Mutating a helical minibinder against an actinomycete ABC transporter

The binder covers a mostly helical surface on an ABC transporter from Actinomycetes, where leucines and alanines form a nonpolar patch bordered by arginines. The target sequence may represent just one domain of the transporter.

Target: MPVSSDLQPASVFELVDVSHSFQPNQPLFRPLNLEFAAGRVYGLLGPSGSGKSTLLGIIAGQVRPARGRVVGCENLSVGWVFQNPSGAAGRSALDHVTLPMLARGQRRSASNAEGLRLLARFGLLKQARTEFRHLSGGEAQRLLLARAVAYAPDVLLVDEPTAQLDLRSAQRVNDILSEVSSGGSVVIVATHDPHTADRCDEQIRLRLP

Starting binder: SNFSPGIQREINRLTIEFSLEVRHDTFREWMEAKYSGLFSEAQVETAREEYFDAKADYERYKAELG

Modelled complex:
């Protein structure tokens, strides 16, 4: 099936005939030909074991695909929020989002000002001084997404962001993913949660060979 | 800004509070560098510059947001 590239804004990167296998002649999924545009959320769908995390690894440049290639990613920054991510237990929520800003040379007060606005966007302003260990699961998930956004990546990869969340927390995470993409990032969300999938702009289904 | 007035007021209040804390922290760091004997003159001067930058940031945020 051809990718509907003529219906999208200019492509940021693409997959050309990409597939992977851990054993010869046993591919995890059918070859993919896809284009990704800035400002959109792509749902990467399929059952557990279908190769979703492997494909995220290929896009991030951490896994060499068995077949095909990724075109256009070599100069892009990639952020990746892994399944079951963790923060620094004794560090405040504000510290988590200011660390990337400080690392690129911003002054402390400017980083705090920007970090507070970012926490507010993620519904975490009241938790600015709260240590990570005291956050709820949904608050922690939103914070780690905010930290990933603070790195200002061109591509944000998110692995199963709602798997351990109740419905209301999952809805808040899905709202945040939409907002992140509106800032210009390509957002790719690996998920088997239909509520998350329905919130994506496009769905990519990994089909078994 | 895209925030409600209430949220914006809280952002502003916290911005001022954190900038004051940075001013205090950088002052302490400068004094430790100056009087410890463990730092070069260049390192002491860098710590001094950071303090005065932090002081100016605090004064600006207080004037603009307070």
């Amino acid at each position: 099936m051809p990718v509907s590239s003529d219906l999208q804004p200019a492509s940021v990167f693409e997959l050309v005939d990409v597939s992977h296998s851990f054993q010869p002649n046993q591919p995890l999924f059918r070859p993919l030909n896809l284009e990704f545009a800035a400002g959109r959320v792509y749902g990467l769908l399929g059952p557990s074991g279908s190769g979703k995390s492997t494909l995220l690894g290929i896009i991030a440049g951490q896994v060499r695909p068995a077949r095909g290639r990724v075109v256009g990613c070599e100069n892009l920054s990639v952020g990746w929020v892994f399944q079951n991510p963790s923060g620094a237990a004794g560090r405040s929520a504000l510290d988590h989002v200011t660390l990337p800003m400080l690392a690129r040379g911003q002054r402390r007060s400017a980083s705090n000002a920007e970090g507070l606005r970012l926490l507010a966007r993620f519904g975490l302003l009241k938790q600015a001084r709260t240590e990570f260990r005291h956050l709820s699961g949904g608050e922690a998930q939103r914070l780690l997404l905010a930290r990933a956004v603070a790195y200002a990546p061109d591509v944000l990869l998110v692995d199963e962001p709602t798997a351990q969340l109740d419905l209301r927390s999952a809805q808040r995470v899905n709202d945040i993913l939409s907002e992140v993409s509106s800032g210009g990032s390509v957002v790719i969300v690996a998920t088997h949660d239909p509520h998350t999938a329905d919130r994506c702009d496009e769905q990519i289904r990994l089909r078994l060979p | 800004s895209n925030f409600s007035p209430g949220i914006q007021r809280e952002i502003n209040r916290l911005t001022i509070e954190f900038s004051l804390e940075v001013r205090h922290d950088t002052f302490r760091e400068w004094m430790e560098a100056k009087y410890s004997g463990l730092f070069s003159e260049a390192q002491v001067e860098t710590a001094r510059e950071e303090y005065f930058d932090a002081k100016a940031d605090y004064e600006r945020y207080k004037a603009e947001l307070g």

On the target, the patch comprises Leu94, Ala113, Leu116, Ala120 and Leu125, with Arg107, Arg108, Arg117, Arg121 and Arg129 around it. The 66-residue binder lays its first helix across this patch, while its second helix meets the edge near target Arg107 and Ser109. All structures here are predictions, and every effect on binding is computed from them rather than measured. Each mutant is made from the running best and compared with it, beginning with the starting binder.

1. Glu21→Lys and Glu29→Leu, both in the binder's first helix, make the modelled interaction weaker. Glu21 originally forms a salt bridge with target Arg129, and Glu29 another with target Arg108. Neither replacement holds a contact, and binder Glu50 also loses its bridge to Arg108. Removing acids from this basic border is the likely cost, though the two mutations cannot be weighed separately. The starting binder remains the running best.

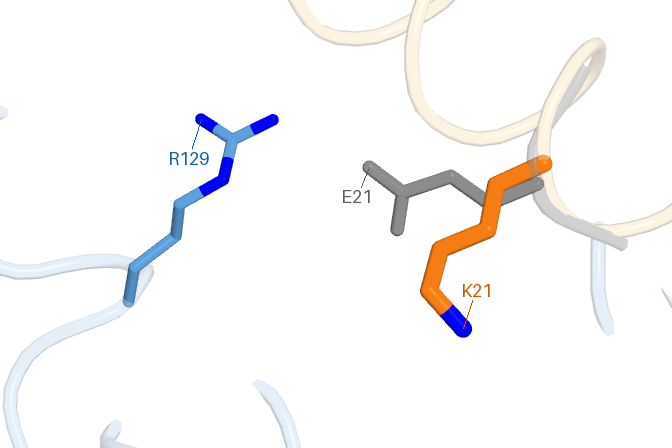
Binder Glu21→Lys beside target Arg129, with the old side chain in gray, the new one in orange and the target residue in blue. Only one of the repeated predictions is pictured each time, with dashes for its possible hydrogen bonds; the description keeps to bonds found in a majority of the models.

2. With Ser4→Pro, Leu38→Asp and Asp53→His, the modelled interaction gets stronger. Binder positions 4 and 38 lie in loops and make no lasting contact with the target before or after. In the second helix, His53 rests against target Arg107 as the aspartate did, while the bridge from binder Glu50 to target Arg108 disappears. These contacts do not explain the gain; proline might stiffen its loop, but no mutation is isolated here. All three are carried forward.

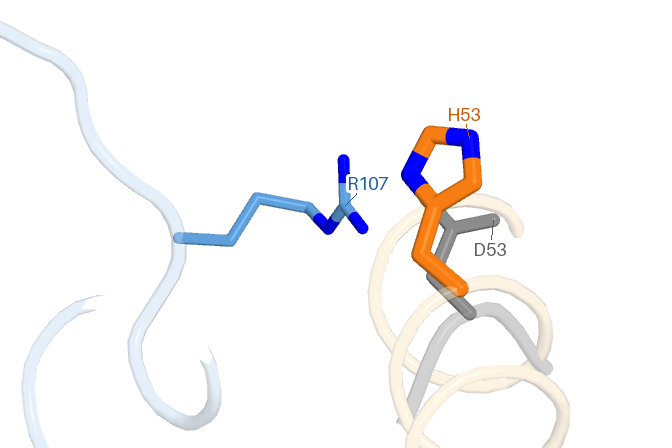
Binder Asp53→His next to target Arg107.

3. Leu14→Val with Phe18→His leaves the modelled interaction much weaker. In the running best, Leu14 lies against target Leu116 and Leu125, and Phe18, a turn further along the first helix, touches target Leu94, Asn112, Leu116 and Arg129. The mutant cannot be placed reliably on the target, so its contacts are unknown. Shortening one side chain and making the other more polar plausibly undermines the hydrophobic centre of the interface. Neither mutation is kept.

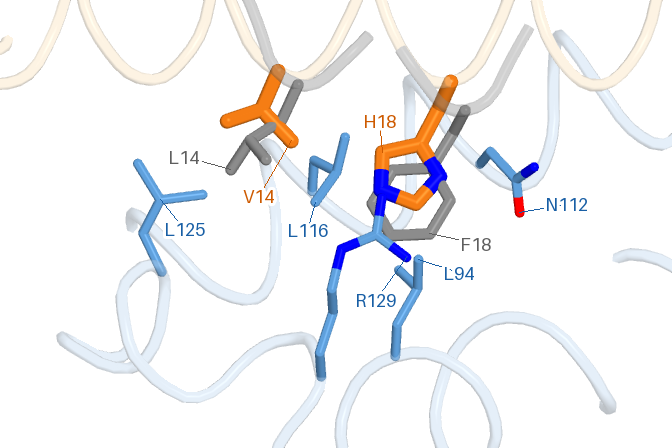
Binder Phe18→His and Leu14→Val among target Leu94, Asn112, Leu116, Leu125 and Arg129.

4. The combination of Phe3→Tyr, Glu10→Ala and Phe18→Leu greatly weakens the modelled interaction. Tyr3, in the binder's opening loop, retains the contacts with target Arg117, Ala120 and Arg121 and adds a hydrogen bond to the Arg117 backbone. However, Ala10 only grazes target Leu125, where the glutamate made fuller contact, and Leu18 keeps three of the ring's partners but no longer reaches target Leu94. The lost packing probably outweighs the new bond, and the mutant is dropped.

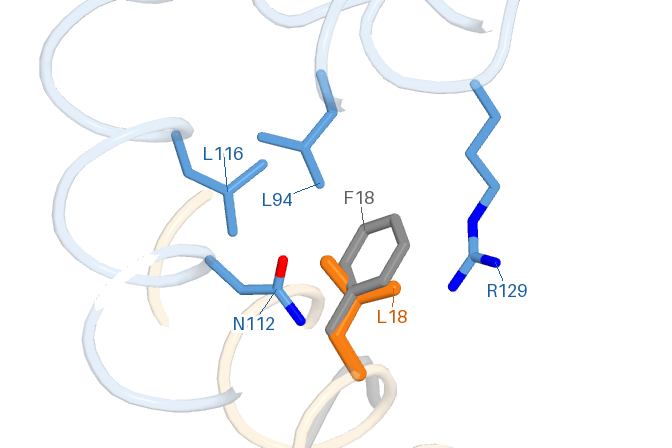
Binder Phe18→Leu with target Leu94, Asn112, Leu116 and Arg129.

5. Leu14→Ala and Phe18→Tyr give a weaker modelled interaction. Tyrosine touches the same target residues as phenylalanine, whereas Ala14 retains target Leu116 and loses Leu125. Binder Glu10 also comes away from Leu125, and binder Glu17 loses its salt bridge to target Arg129. The contacts point toward the missing bulk at position 14, although a cost from the tyrosine hydroxyl cannot be excluded. The running best stands.

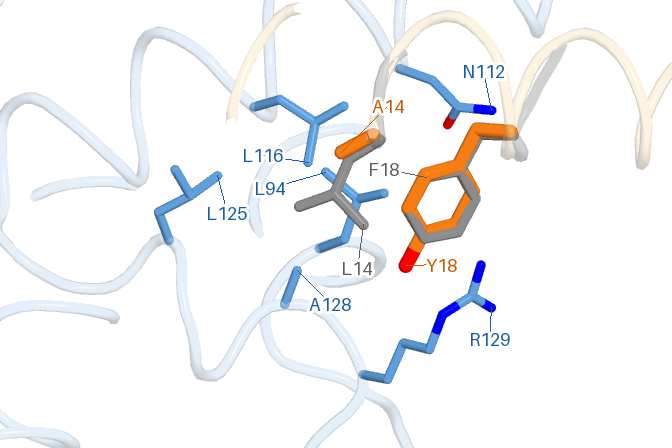
Binder Phe18→Tyr and Leu14→Ala with target Leu94, Asn112, Leu116, Leu125, Ala128 and Arg129.

6. When Phe3→Gln, Ile11→Met and Asp57→Ser are combined, the modelled interaction becomes far weaker. The original residues hold different parts of the target: Phe3 covers Arg117, Ala120 and Arg121, Ile11 meets Ala120 and Leu125, and Asp57 pairs with Arg107 while touching Ser109. The prediction gives no trustworthy arrangement for the new complex. Losing an aromatic ring, a branched side chain and a charge could each matter, and none of the mutations is retained.

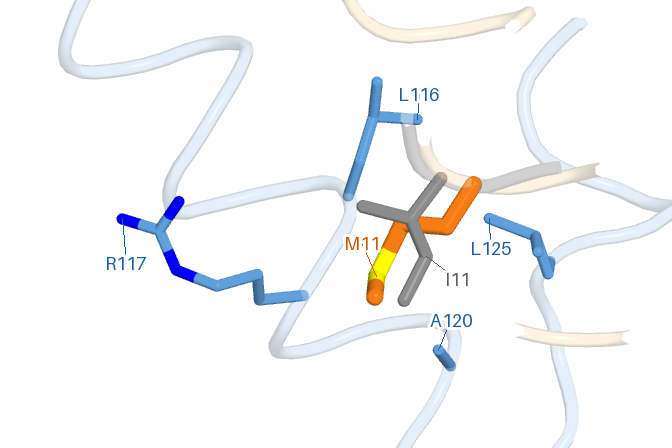
Binder Ile11→Met near target Leu116, Arg117, Ala120 and Leu125.

7. Ser19→Ala, Glu21→Phe and Glu29→Asp, all in the first helix, make the modelled interaction much weaker. Position 19 brushes target Ser109 with either side chain. Phe21 replaces the salt bridge to target Arg129 with a glancing contact, and Asp29, one methylene shorter than glutamate, no longer holds target Arg108. Binder Asp25 picks up a bridge to Arg108, but this apparently does not compensate. The mutant is set aside.

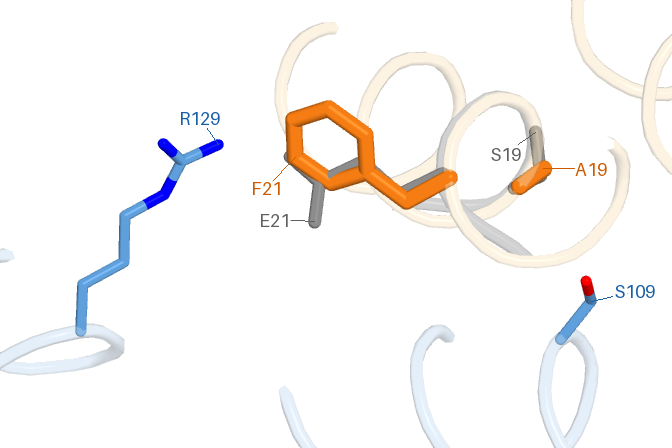
Binder Glu21→Phe and Ser19→Ala with target Ser109 and Arg129.

8. For Glu10→Asp, Glu21→Gln and Tyr61→Val, the modelled interaction is far weaker. Asp10 scarcely reaches target Leu125, and Val61, in the second helix, loses the ring's contacts with target Ser109 and Ala113. Gln21 is about the size of glutamate yet fails to hold target Arg129, suggesting that this contact depends on charge. With three sites disturbed together, the loss cannot be assigned to one, and the running best is unchanged.

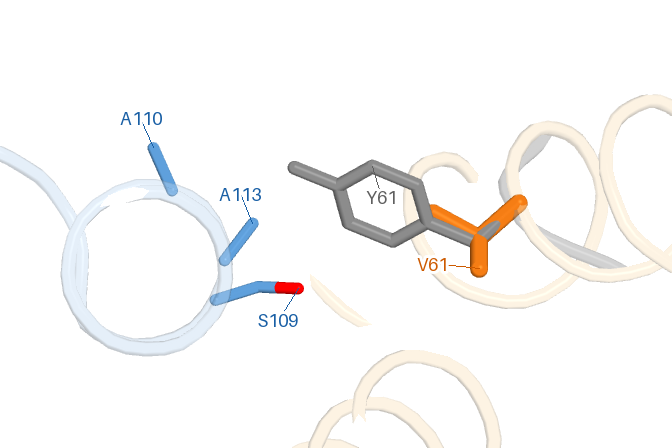
Binder Tyr61→Val beside target Ser109, Ala110 and Ala113.

9. Gly6→Glu and Tyr35→Asn make the modelled interaction stronger. The positions lie toward opposite ends of the first helix, and neither engages the target before or after, so direct contacts offer no explanation. Glutamate favors a helix more than glycine does, and extra negative charge may suit this basic surface, but these are conjectures and Asn35 could equally contribute. Both mutations enter the running best.

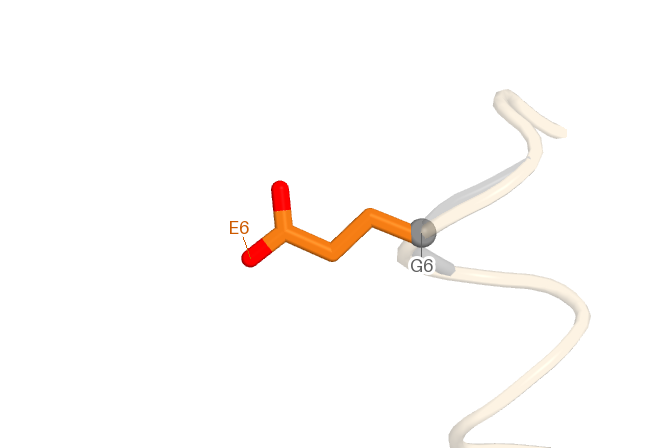
Binder Gly6→Glu, with no target residue close enough to be drawn.

10. With Arg9→Lys, Ser19→Ala and Tyr61→Phe, the modelled interaction stays about the same. Position 9 has no persistent partner on the target, and position 19 still just brushes target Ser109. Tyr61 now rests only on Ser109 in the running best, while Phe61 also reaches target Ala113. The hydroxyl therefore seems dispensable when the ring remains. None of these mutations is carried forward.

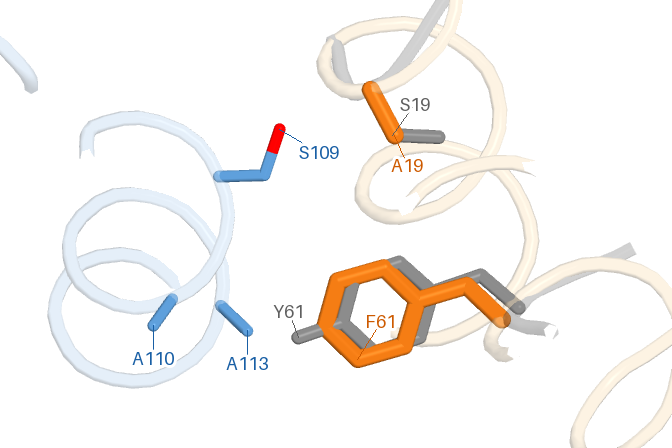
Binder Tyr61→Phe and Ser19→Ala with target Ser109, Ala110 and Ala113.

11. Ser1→Gln and Asp38→Leu leave the modelled interaction essentially unchanged. Gln1 gains a faint contact with target Arg117, and loop position 38 remains out of contact. Since this restores the starting leucine without an evident penalty, Asp38 is probably not the main source of the gain in mutant 2. The running best keeps Ser1 and Asp38.

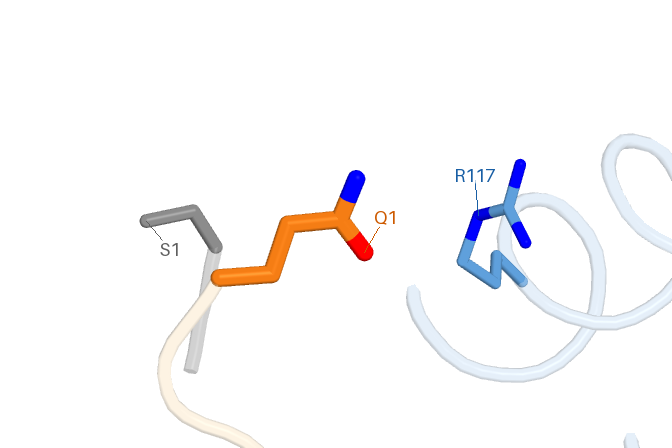
Binder Ser1→Gln near target Arg117.

12. Gln8→Glu with His53→Tyr makes little difference to the modelled interaction. Glu8, in the first helix, forms a salt bridge with target Arg117 where glutamine had no regular partner, and Tyr53 lies against target Arg107 as histidine did. An added ion pair need not help, perhaps because exposed charges are already well solvated by water. Neither mutation is adopted.

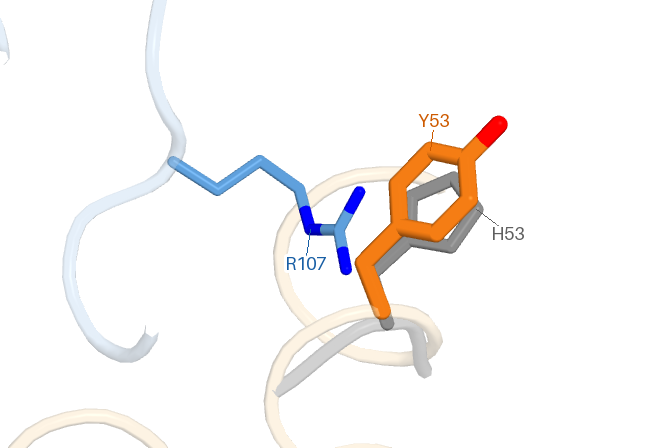
Binder His53→Tyr next to target Arg107.

13. After Ser19→Ala and Leu65→Tyr, the modelled interaction holds about level. Ala19 keeps the marginal contact with target Ser109, and position 65, at the end of the second helix, engages the target with neither side chain. Ala19 has now appeared in two neutral mutants, which suggests that the loss in mutant 7 comes from replacing one or both glutamates. The running best stays as it is.

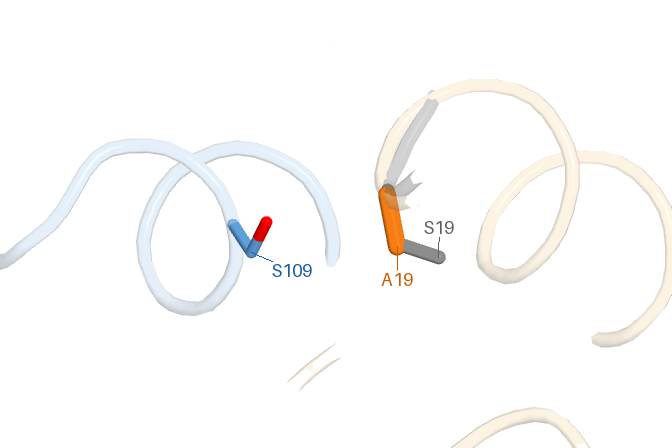
Binder Ser19→Ala beside target Ser109.

14. Ile7→Glu and Phe52→Glu produce no appreciable change in the modelled interaction. Position 7, in the first helix, only skims target Ala120 and Leu125 in either form, and position 52, in the second, makes no sustained target contact. Trading these hydrophobic residues for acids is probably tolerated because neither contributes much to the interface. The mutations are not kept.

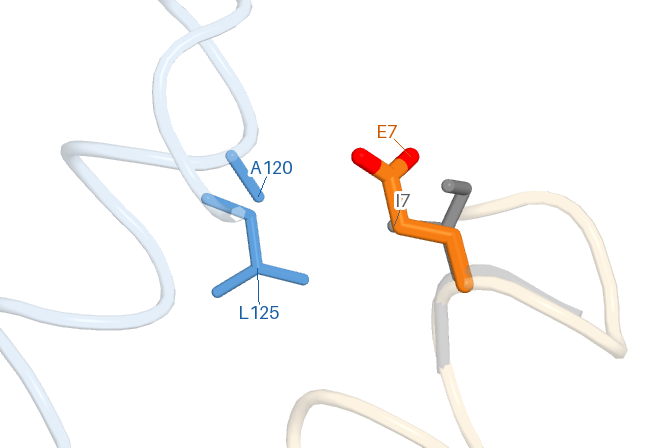
Binder Ile7→Glu near target Ala120 and Leu125.

15. Phe3→Ile, Phe18→Ser and Val22→Gln together make the modelled interaction far weaker. The mutant gives up the ring over target Arg117, Ala120 and Arg121, the ring that reaches target Leu94 and Leu116, and the valine against target Arg108. No dependable binding geometry emerges. Serine seems a poor substitute in a leucine-lined site, consistent with the losses in every other mutant that changes Phe18, though that position is never changed alone. All three mutations are discarded.

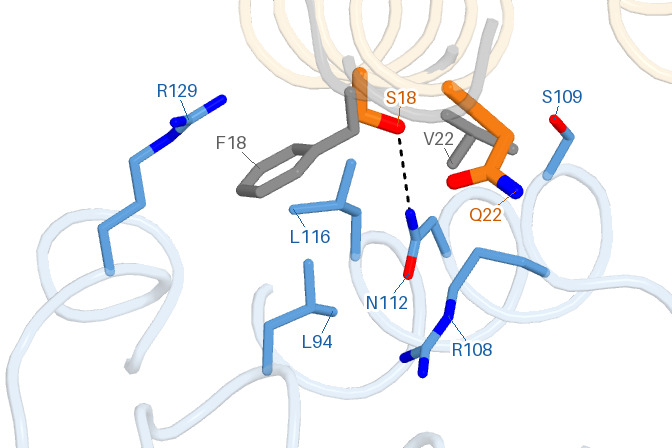
Binder Phe18→Ser and Val22→Gln with target Leu94, Arg108, Ser109, Asn112, Leu116 and Arg129.

16. With Glu10→Tyr and Thr15→Leu, the modelled interaction gets much weaker. Locally, nothing seems lost: Tyr10 keeps target Leu125 and adds Lys126, while Leu15 still meets target Ala113. On the binder's second helix, however, Asp57 loses its bridge to target Arg107 and Tyr61 leaves target Ser109. Arg107 instead forms a salt bridge with binder Glu50 and a hydrogen bond with binder His53. The larger side chains may shift how the whole binder sits, and neither is retained.

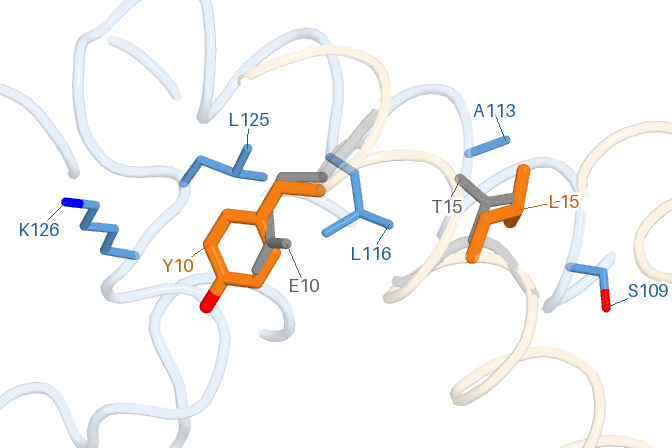
Binder Thr15→Leu and Glu10→Tyr with target Ser109, Ala113, Leu116, Leu125 and Lys126.

17. His53→Asp and Asp57→Leu, a turn apart on the second helix, weaken the modelled interaction. Asp53 has only a light contact with target Arg107, against which histidine lay, and Leu57 keeps target Ser109 but cannot form the salt bridge to Arg107. Binder Glu50 regains its bridge to target Arg108 without rescuing the result. A looser hold on Arg107 is the likely cause, so His53 and Asp57 stay.

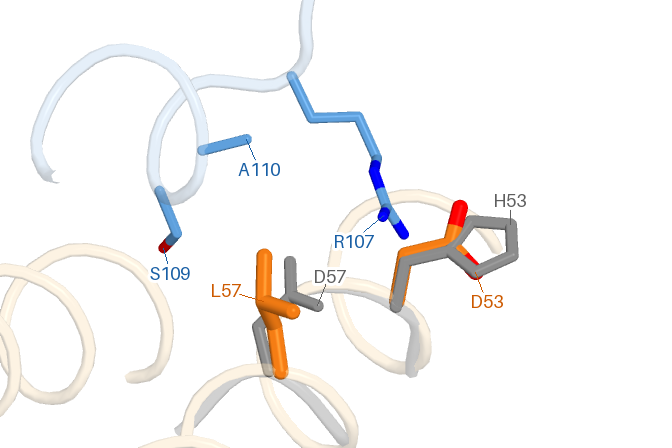
Binder Asp57→Leu and His53→Asp with target Arg107, Ser109 and Ala110.

18. Glu10→Asp, Glu21→Arg and Glu29→Asp yield a weaker modelled interaction. The aspartates preserve charge but lose reach, as before: Asp10 hardly meets target Leu125, and Asp29 lets go of target Arg108. Arg21 loses the bridge to target Arg129, as lysine, phenylalanine and glutamine did. Both length and charge appear to matter along this helix, and the mutations are dropped.

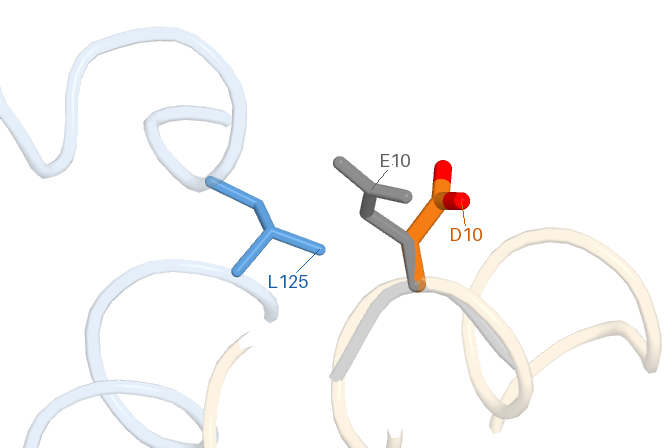
Binder Glu10→Asp beside target Leu125.

The overall best is mutant 9, which carries Ser4→Pro, Gly6→Glu, Tyr35→Asn, Leu38→Asp and Asp53→His. Its modelled interaction is much stronger than that of the starting binder, and its interface is predicted with confidence. Of the five new residues only His53 lies against the target, so the contacts leave much of the gain unexplained.

Final binder: SNFPPEIQREINRLTIEFSLEVRHDTFREWMEAKNSGDFSEAQVETAREEYFHAKADYERYKAELG

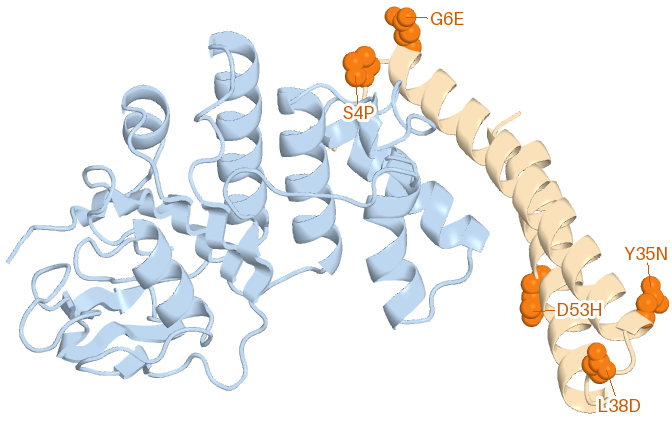
The whole final complex, with the target in pale blue, the binder in pale orange and the side chains that differ from the start as orange spheres.

Against this target, the predictions favor a hydrophobic strip on the binder, with Phe18 reaching target Leu94 and Leu116, Leu14 spanning Leu116 and Leu125, Ile11 over Ala120 and Leu125, and the Phe3 ring against Arg117, Ala120 and Arg121. Around that strip they favor acids facing the target's arginines: binder Glu17 and Glu21 for Arg129, Glu29 for Arg108 and Asp57 for Arg107. Binder Glu10, Thr15 and Val22 complete the packing, along with rings at position 53 (histidine or tyrosine) and position 61 (tyrosine or phenylalanine).

Because the mutations come in groups, the preferences at single positions are inferences. With that caution, the predictions argue against smaller or more polar residues at binder positions 14 and 18, removing the rings at 3 and 61, removing the negative charge at 21 or 57, shortening the glutamates at 10 and 29, and adding bulk at 10 and 15 together. They favor keeping the hydrophobic centre and its acidic border intact while varying the loops and the helix positions outside the interface.